Nanobody mutations against a DUF1642 domain-containing protein

The target was a bacterial DUF1642 domain-containing protein: VDAVSNGYKVKKEQLYKVVIDHKYLVQLFSGRTDARLVEYEELTNWHDSAYKLTESVIKSIDERYWPFAVKVEG

The starting nanobody, numbered sequentially, was: QVQLVESGGGLVQAGGSLRLACIASGRTSSILAEAWFRQAPGKEREFVAAILWSGGSTYYGESVKGRFTISRDNAKNTVYLQMNRLKPEDTAVYFCAAITKDRQPDENDESYSFWGQGTQVTVSS

All structures and outcomes here are a model's predictions, plausible but unverified by experiment.

Trial 1. P105I and E107L, in the nanobody's CDR3, sent computed binding far down. P105 had rested against the target's F29 and shared a backbone hydrogen bond with its S30, while E107 had touched that same F29 and formed a salt bridge with target R32. The model could not place the variant reliably, perhaps because it lacked proline's rigidity, glutamate's charge, or both. The starting design remained the reference.

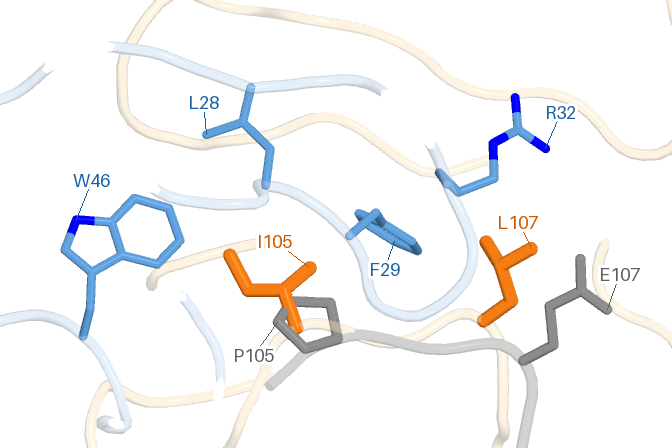
P105I and E107L, with old side chains gray, new ones orange, and target residues L28, F29, R32 and W46 blue. Only one of the repeated predictions is pictured each time, with dashes for its possible hydrogen bonds; the description keeps to bonds found in a majority of the models.

Trial 2. K101H and Q104F, also in CDR3, were predicted to stabilize the complex. K101 had leaned on the target's N45, whereas histidine hydrogen-bonded to that residue's backbone. Q104 had hydrogen-bonded to target Q27 and touched S30 and A50; phenylalanine instead lay against all three, plus F29 and S49. Broader packing may have outweighed the lost hydrogen bonds, though neither mutation was tested alone. Both entered the reference.

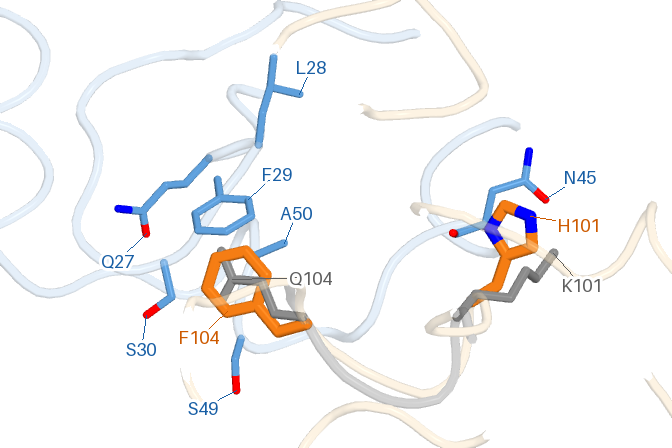
Q104F and K101H beside target Q27, F29, S30, N45, S49 and A50.

Trial 3. Y59L in CDR2 and I99T in CDR3 proved superior by the score and were carried forward. The smaller leucine kept tyrosine's contacts with target F29 and R32 but gave up D34. Neither residue at nanobody position 99 touched the target steadily. Elsewhere, the nanobody's L52, H101 and F104 gained target F29, W46 and H47, respectively. Its F47 and A50 left target F29, and its Y60 lost a backbone hydrogen bond to target R32, suggesting that the nanobody had resettled on the site.

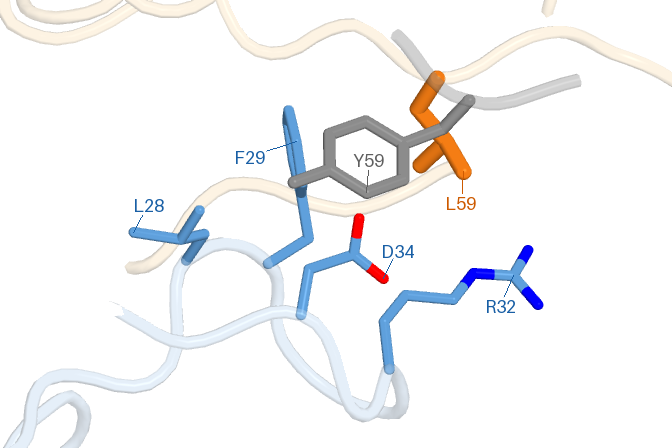
Y59L near target L28, F29, R32 and D34.

Trial 4. With S57R and L59Q in CDR2, the nanobody was far less likely to bind, by the model. S57 had only grazed target L28 and F29, while L59 had nestled against target F29 and R32. No dependable binding arrangement emerged. Polar glutamine may have suited the aromatic surface poorly, or the long, charged arginine may have crowded it.

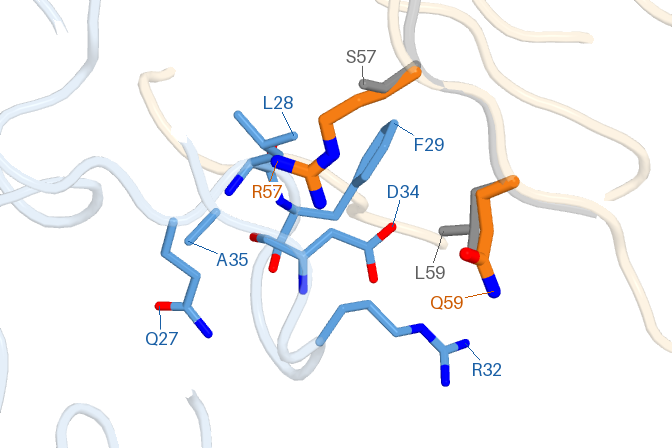
L59Q and S57R, overlaid on the reference pose, near target L28, F29, R32 and D34.

Trial 5. The CDR3 pair F104S and E107Y was predicted to destabilize the complex greatly. F104 had covered the target's Q27, F29, S30, H47, S49 and A50, and E107 had paired with its R32. The new contacts were uncertain, but serine is too small to cover such a patch and tyrosine cannot supply the negative charge, so either could have been responsible.

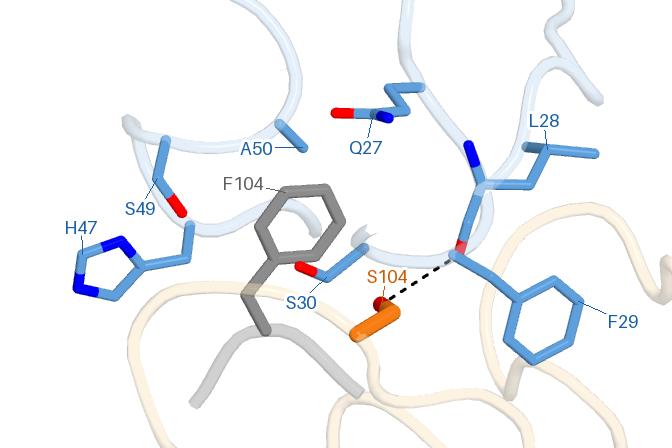
F104S among target Q27, F29, S30, H47, S49 and A50.

Trial 6. Computed binding fell steeply with L59I in CDR2 and F104M in CDR3. Isoleucine still met target F29 and R32, and methionine kept all of phenylalanine's partners except target H47. So small a change in contacts did not explain so large a drop. Fit may have mattered, since isoleucine branches closer to the backbone than leucine and methionine lacks a flat, rigid ring.

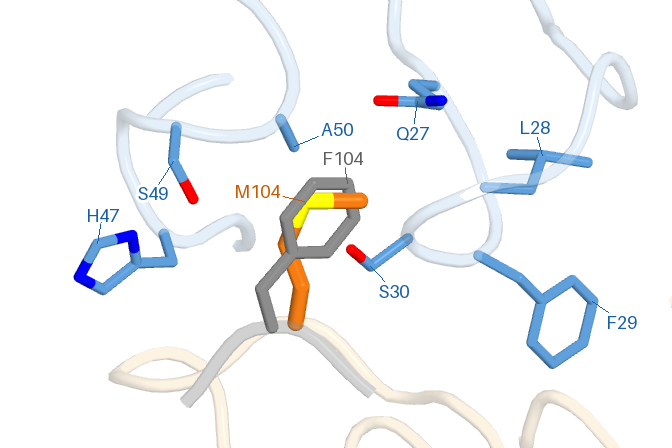
F104M with target Q27, F29, S30, H47, S49 and A50.

Trial 7. L32A in CDR1 and L52G in CDR2 gave a design far inferior by the score. Both leucines had lain against the target's W46, with L52 also reaching its L28 and F29. The model found no trustworthy placement afterward. Cutting back these side chains probably removed hydrophobic cover from the target's aromatic rings.

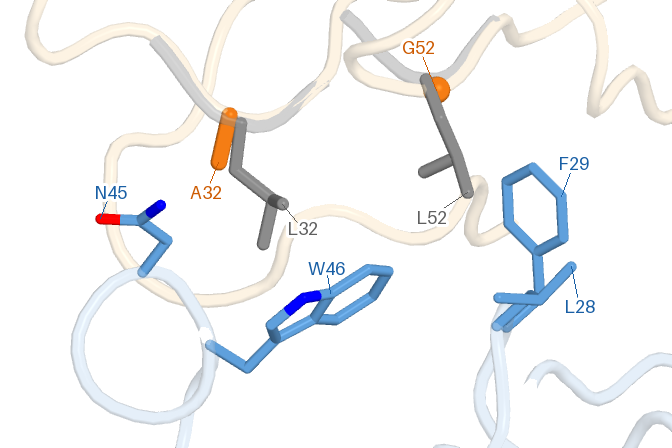
L52G and L32A, laid onto the reference pose, near target L28, F29 and W46.

Trial 8. S57E in CDR2 and F104V in CDR3 made binding much less likely, by the model. S57 had sat at the fringe of target L28 and F29, and F104 had spanned the patch including target F29 and H47. The variant's position was unresolved. Valine may have been too short for that span, or glutamate's charge unwelcome beside hydrophobic residues.

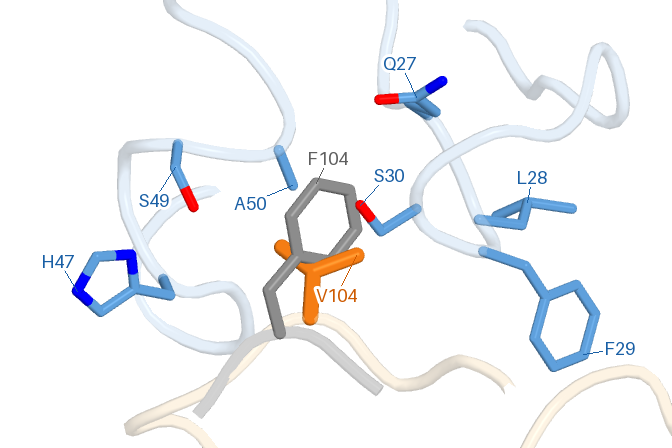
F104V facing target Q27, F29, S30, H47, S49 and A50.

Trial 9. With D106G and E107D in CDR3, computed binding went up, and this design became the reference. D106 had pressed against target S30, whereas glycine only brushed F29 and S30. The shorter D107 preserved the salt bridge to target R32. Elsewhere, nanobody S54 gained hydrogen bonds to target E42 and W46, and nanobody L32 reached target H47, while H101 and P105 of CDR3 lost their packing against target W46 and F29, respectively. A more flexible loop, a shorter acid, or both may have allowed this adjustment.

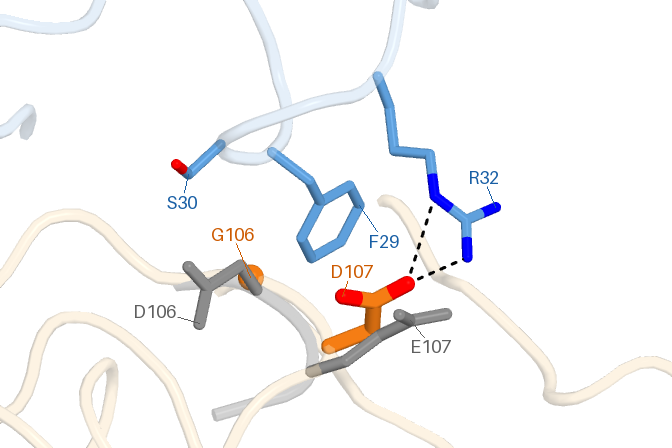
D106G and E107D beside target F29, S30 and R32.

Trial 10. Two tyrosines, S54Y in CDR2 and G106Y in CDR3, were predicted to destabilize the complex severely. S54 had touched target W46 and hydrogen-bonded to it and E42, while G106 had skimmed target F29 and S30. The model could not settle on a complex, possibly because one or both positions lacked room for a ring.

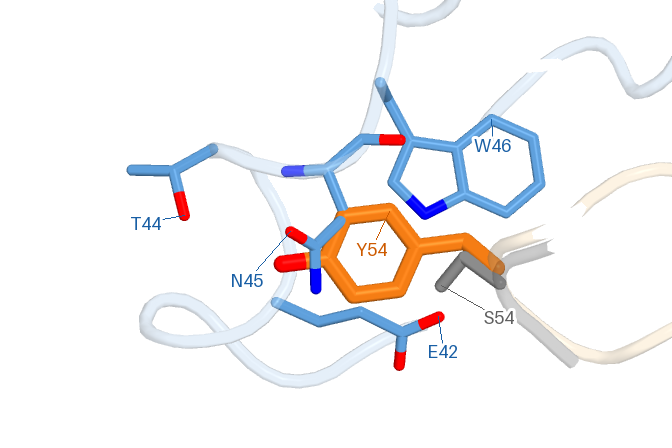
S54Y, superimposed on the reference pose, near target E42, T44, N45 and W46.

Trial 11. D102S and G106H, both in CDR3, were far inferior by the score. D102 had made only glancing contact with target H47, as G106 had with target F29 and S30, and no reliable new contacts could be assigned. Such light contacts explained little; the loop's shape may have depended on the glycine or the aspartate.

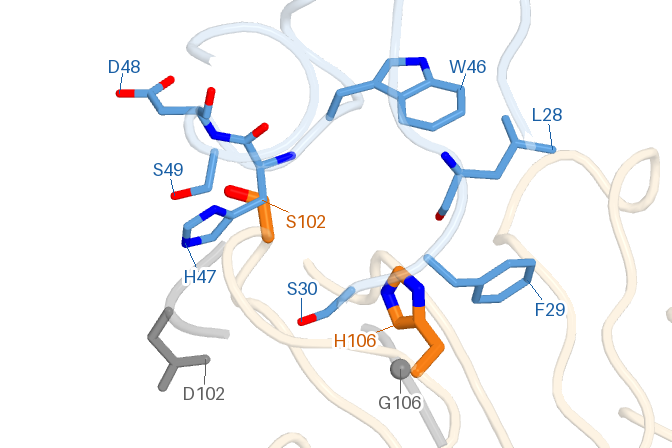
G106H and D102S, overlaid on the reference pose, by target F29, S30 and H47.

Trial 12. S54M in CDR2 and P105L in CDR3 lowered computed binding sharply and left the nanobody's placement in doubt. Methionine has no hydroxyl to reproduce serine's hydrogen bonding to target E42 and W46. P105 had bonded to target S30 through the backbone, which leucine could do in principle, but proline's ring may have held that backbone in position.

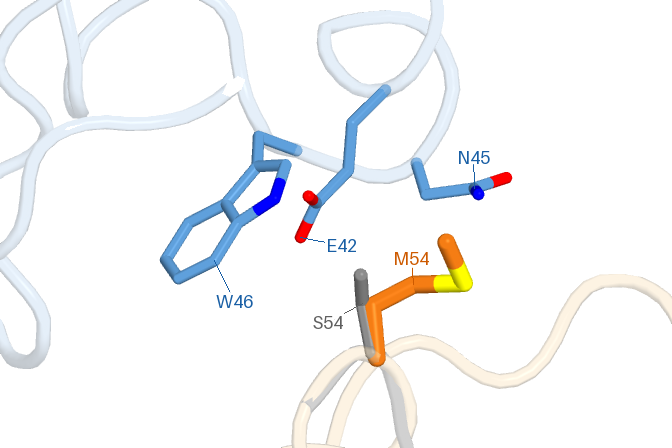
S54M, laid onto the reference pose, beside target E42, N45 and W46.

Trial 13. The model rated the nanobody far less likely to bind with L32I in CDR1 and L59F in CDR2. L32 had contacted target H47, and L59 target F29 and R32; the variant had no dependable pose. Both replacements were hydrophobic, which pointed to shape. Yet earlier designs had accommodated tyrosine at position 59, so ring size alone was an incomplete explanation.

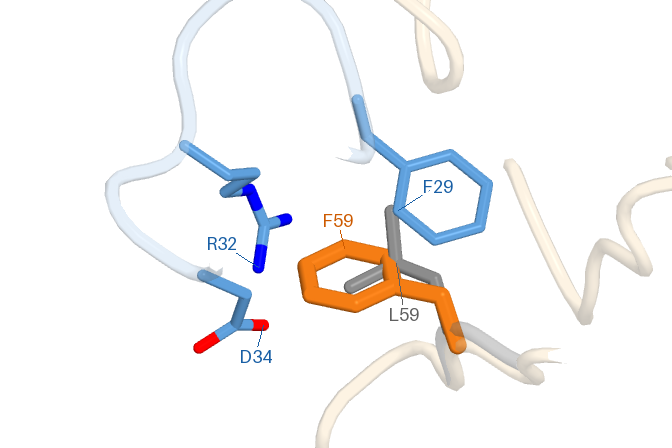
L59F, superimposed on the reference pose, near target F29, R32 and D34.

Trial 14. L59V in CDR2 and D102N in CDR3 brought a large predicted destabilization, with no clear binding arrangement. Valine may have fallen short of target F29 and R32, which leucine had reached. D102 had scarcely met target H47, but its charge could have mattered in ways the contacts did not reveal.

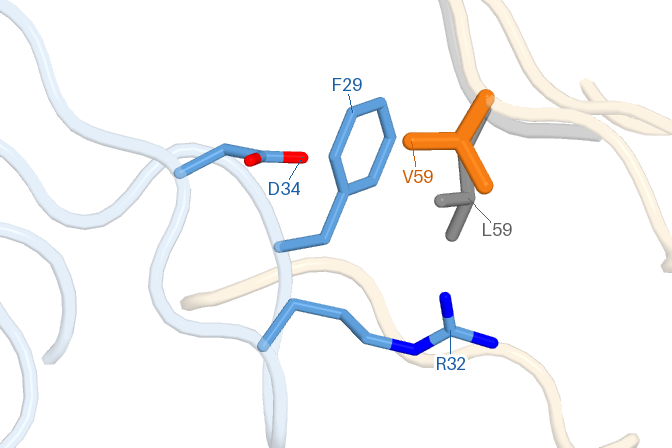
L59V, overlaid on the reference pose, with target F29, R32 and D34.

Trial 15. F104Q and G106D restored two starting residues in CDR3, and the result was much inferior by the score. They removed the ring that had covered the target patch around F29 and H47, and added a charge where glycine had grazed target F29 and S30. The model had placed both residues in the starting complex but could not place this variant, suggesting that their effect depended on the surrounding sequence.

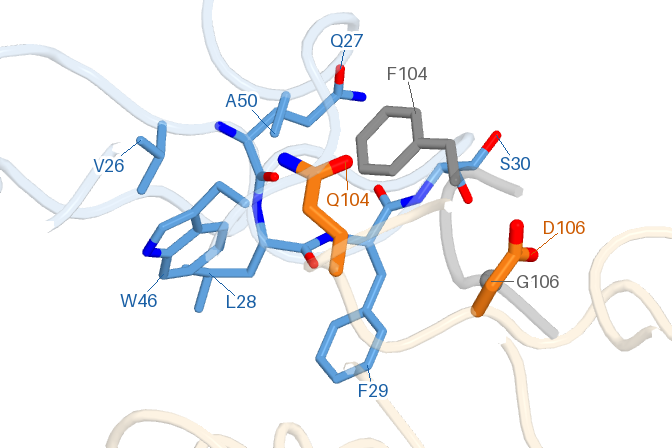
F104Q and G106D, laid onto the reference pose, near target Q27, F29, S30 and A50.

Trial 16. S54Q in CDR2 and F104W in CDR3 drove computed binding far down. Glutamine can hydrogen-bond, as S54 had to target E42 and W46, and tryptophan is aromatic, like the F104 that had met target F29 and H47. Even so, no convincing complex emerged. Both replacements were larger, and either may have exceeded the available space.

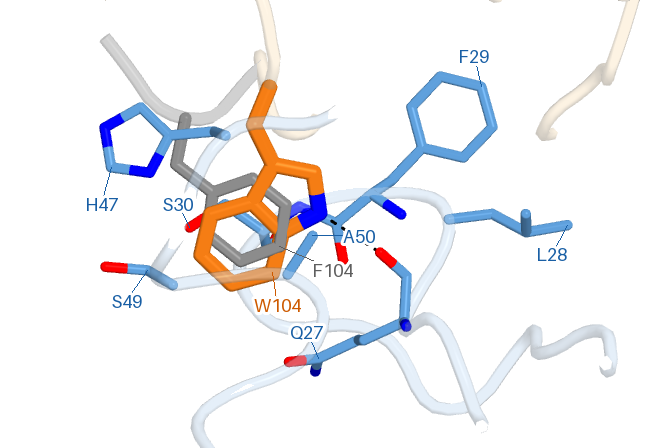
F104W among target Q27, F29, S30, H47, S49 and A50.

The best design came from trial 9. It carried Y59L, I99T, K101H, Q104F, D106G and E107D, and was far superior to the start by the score: QVQLVESGGGLVQAGGSLRLACIASGRTSSILAEAWFRQAPGKEREFVAAILWSGGSTLYGESVKGRFTISRDNAKNTVYLQMNRLKPEDTAVYFCAATTHDRFPGDNDESYSFWGQGTQVTVSS

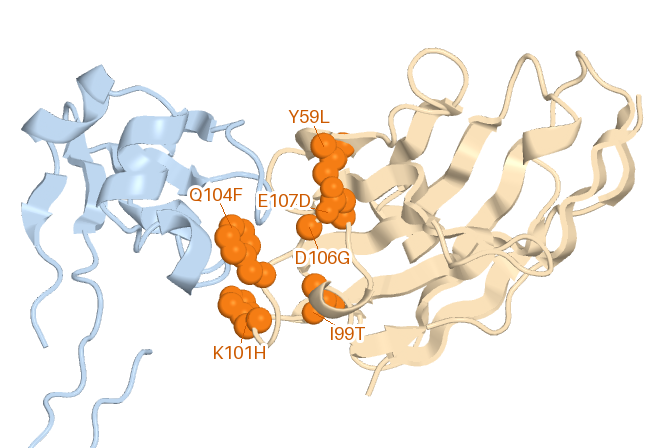
The final complex, with the target pale blue, the nanobody pale orange, and side chains differing from the start as orange spheres.

Overall, the predictions favored closely fitted hydrophobic side chains around the target's F29, W46 and H47. On the nanobody, that meant phenylalanine at 104 and leucines at 32, 52 and 59. Polar contacts completed the interface: a small serine at 54 for target E42 and W46, histidine at 101 hydrogen-bonding to the target's T44 backbone and H47, proline at 105 for the backbone of target S30, and an acid at 107 for target R32, best as aspartate following glycine at 106.

The predictions disfavored designs that trimmed or reshaped those leucines, replaced F104 even with another hydrophobic residue, enlarged S54 or G106, or removed the proline or the acid. Because mutations came in pairs, each preference for a single position remained an inference.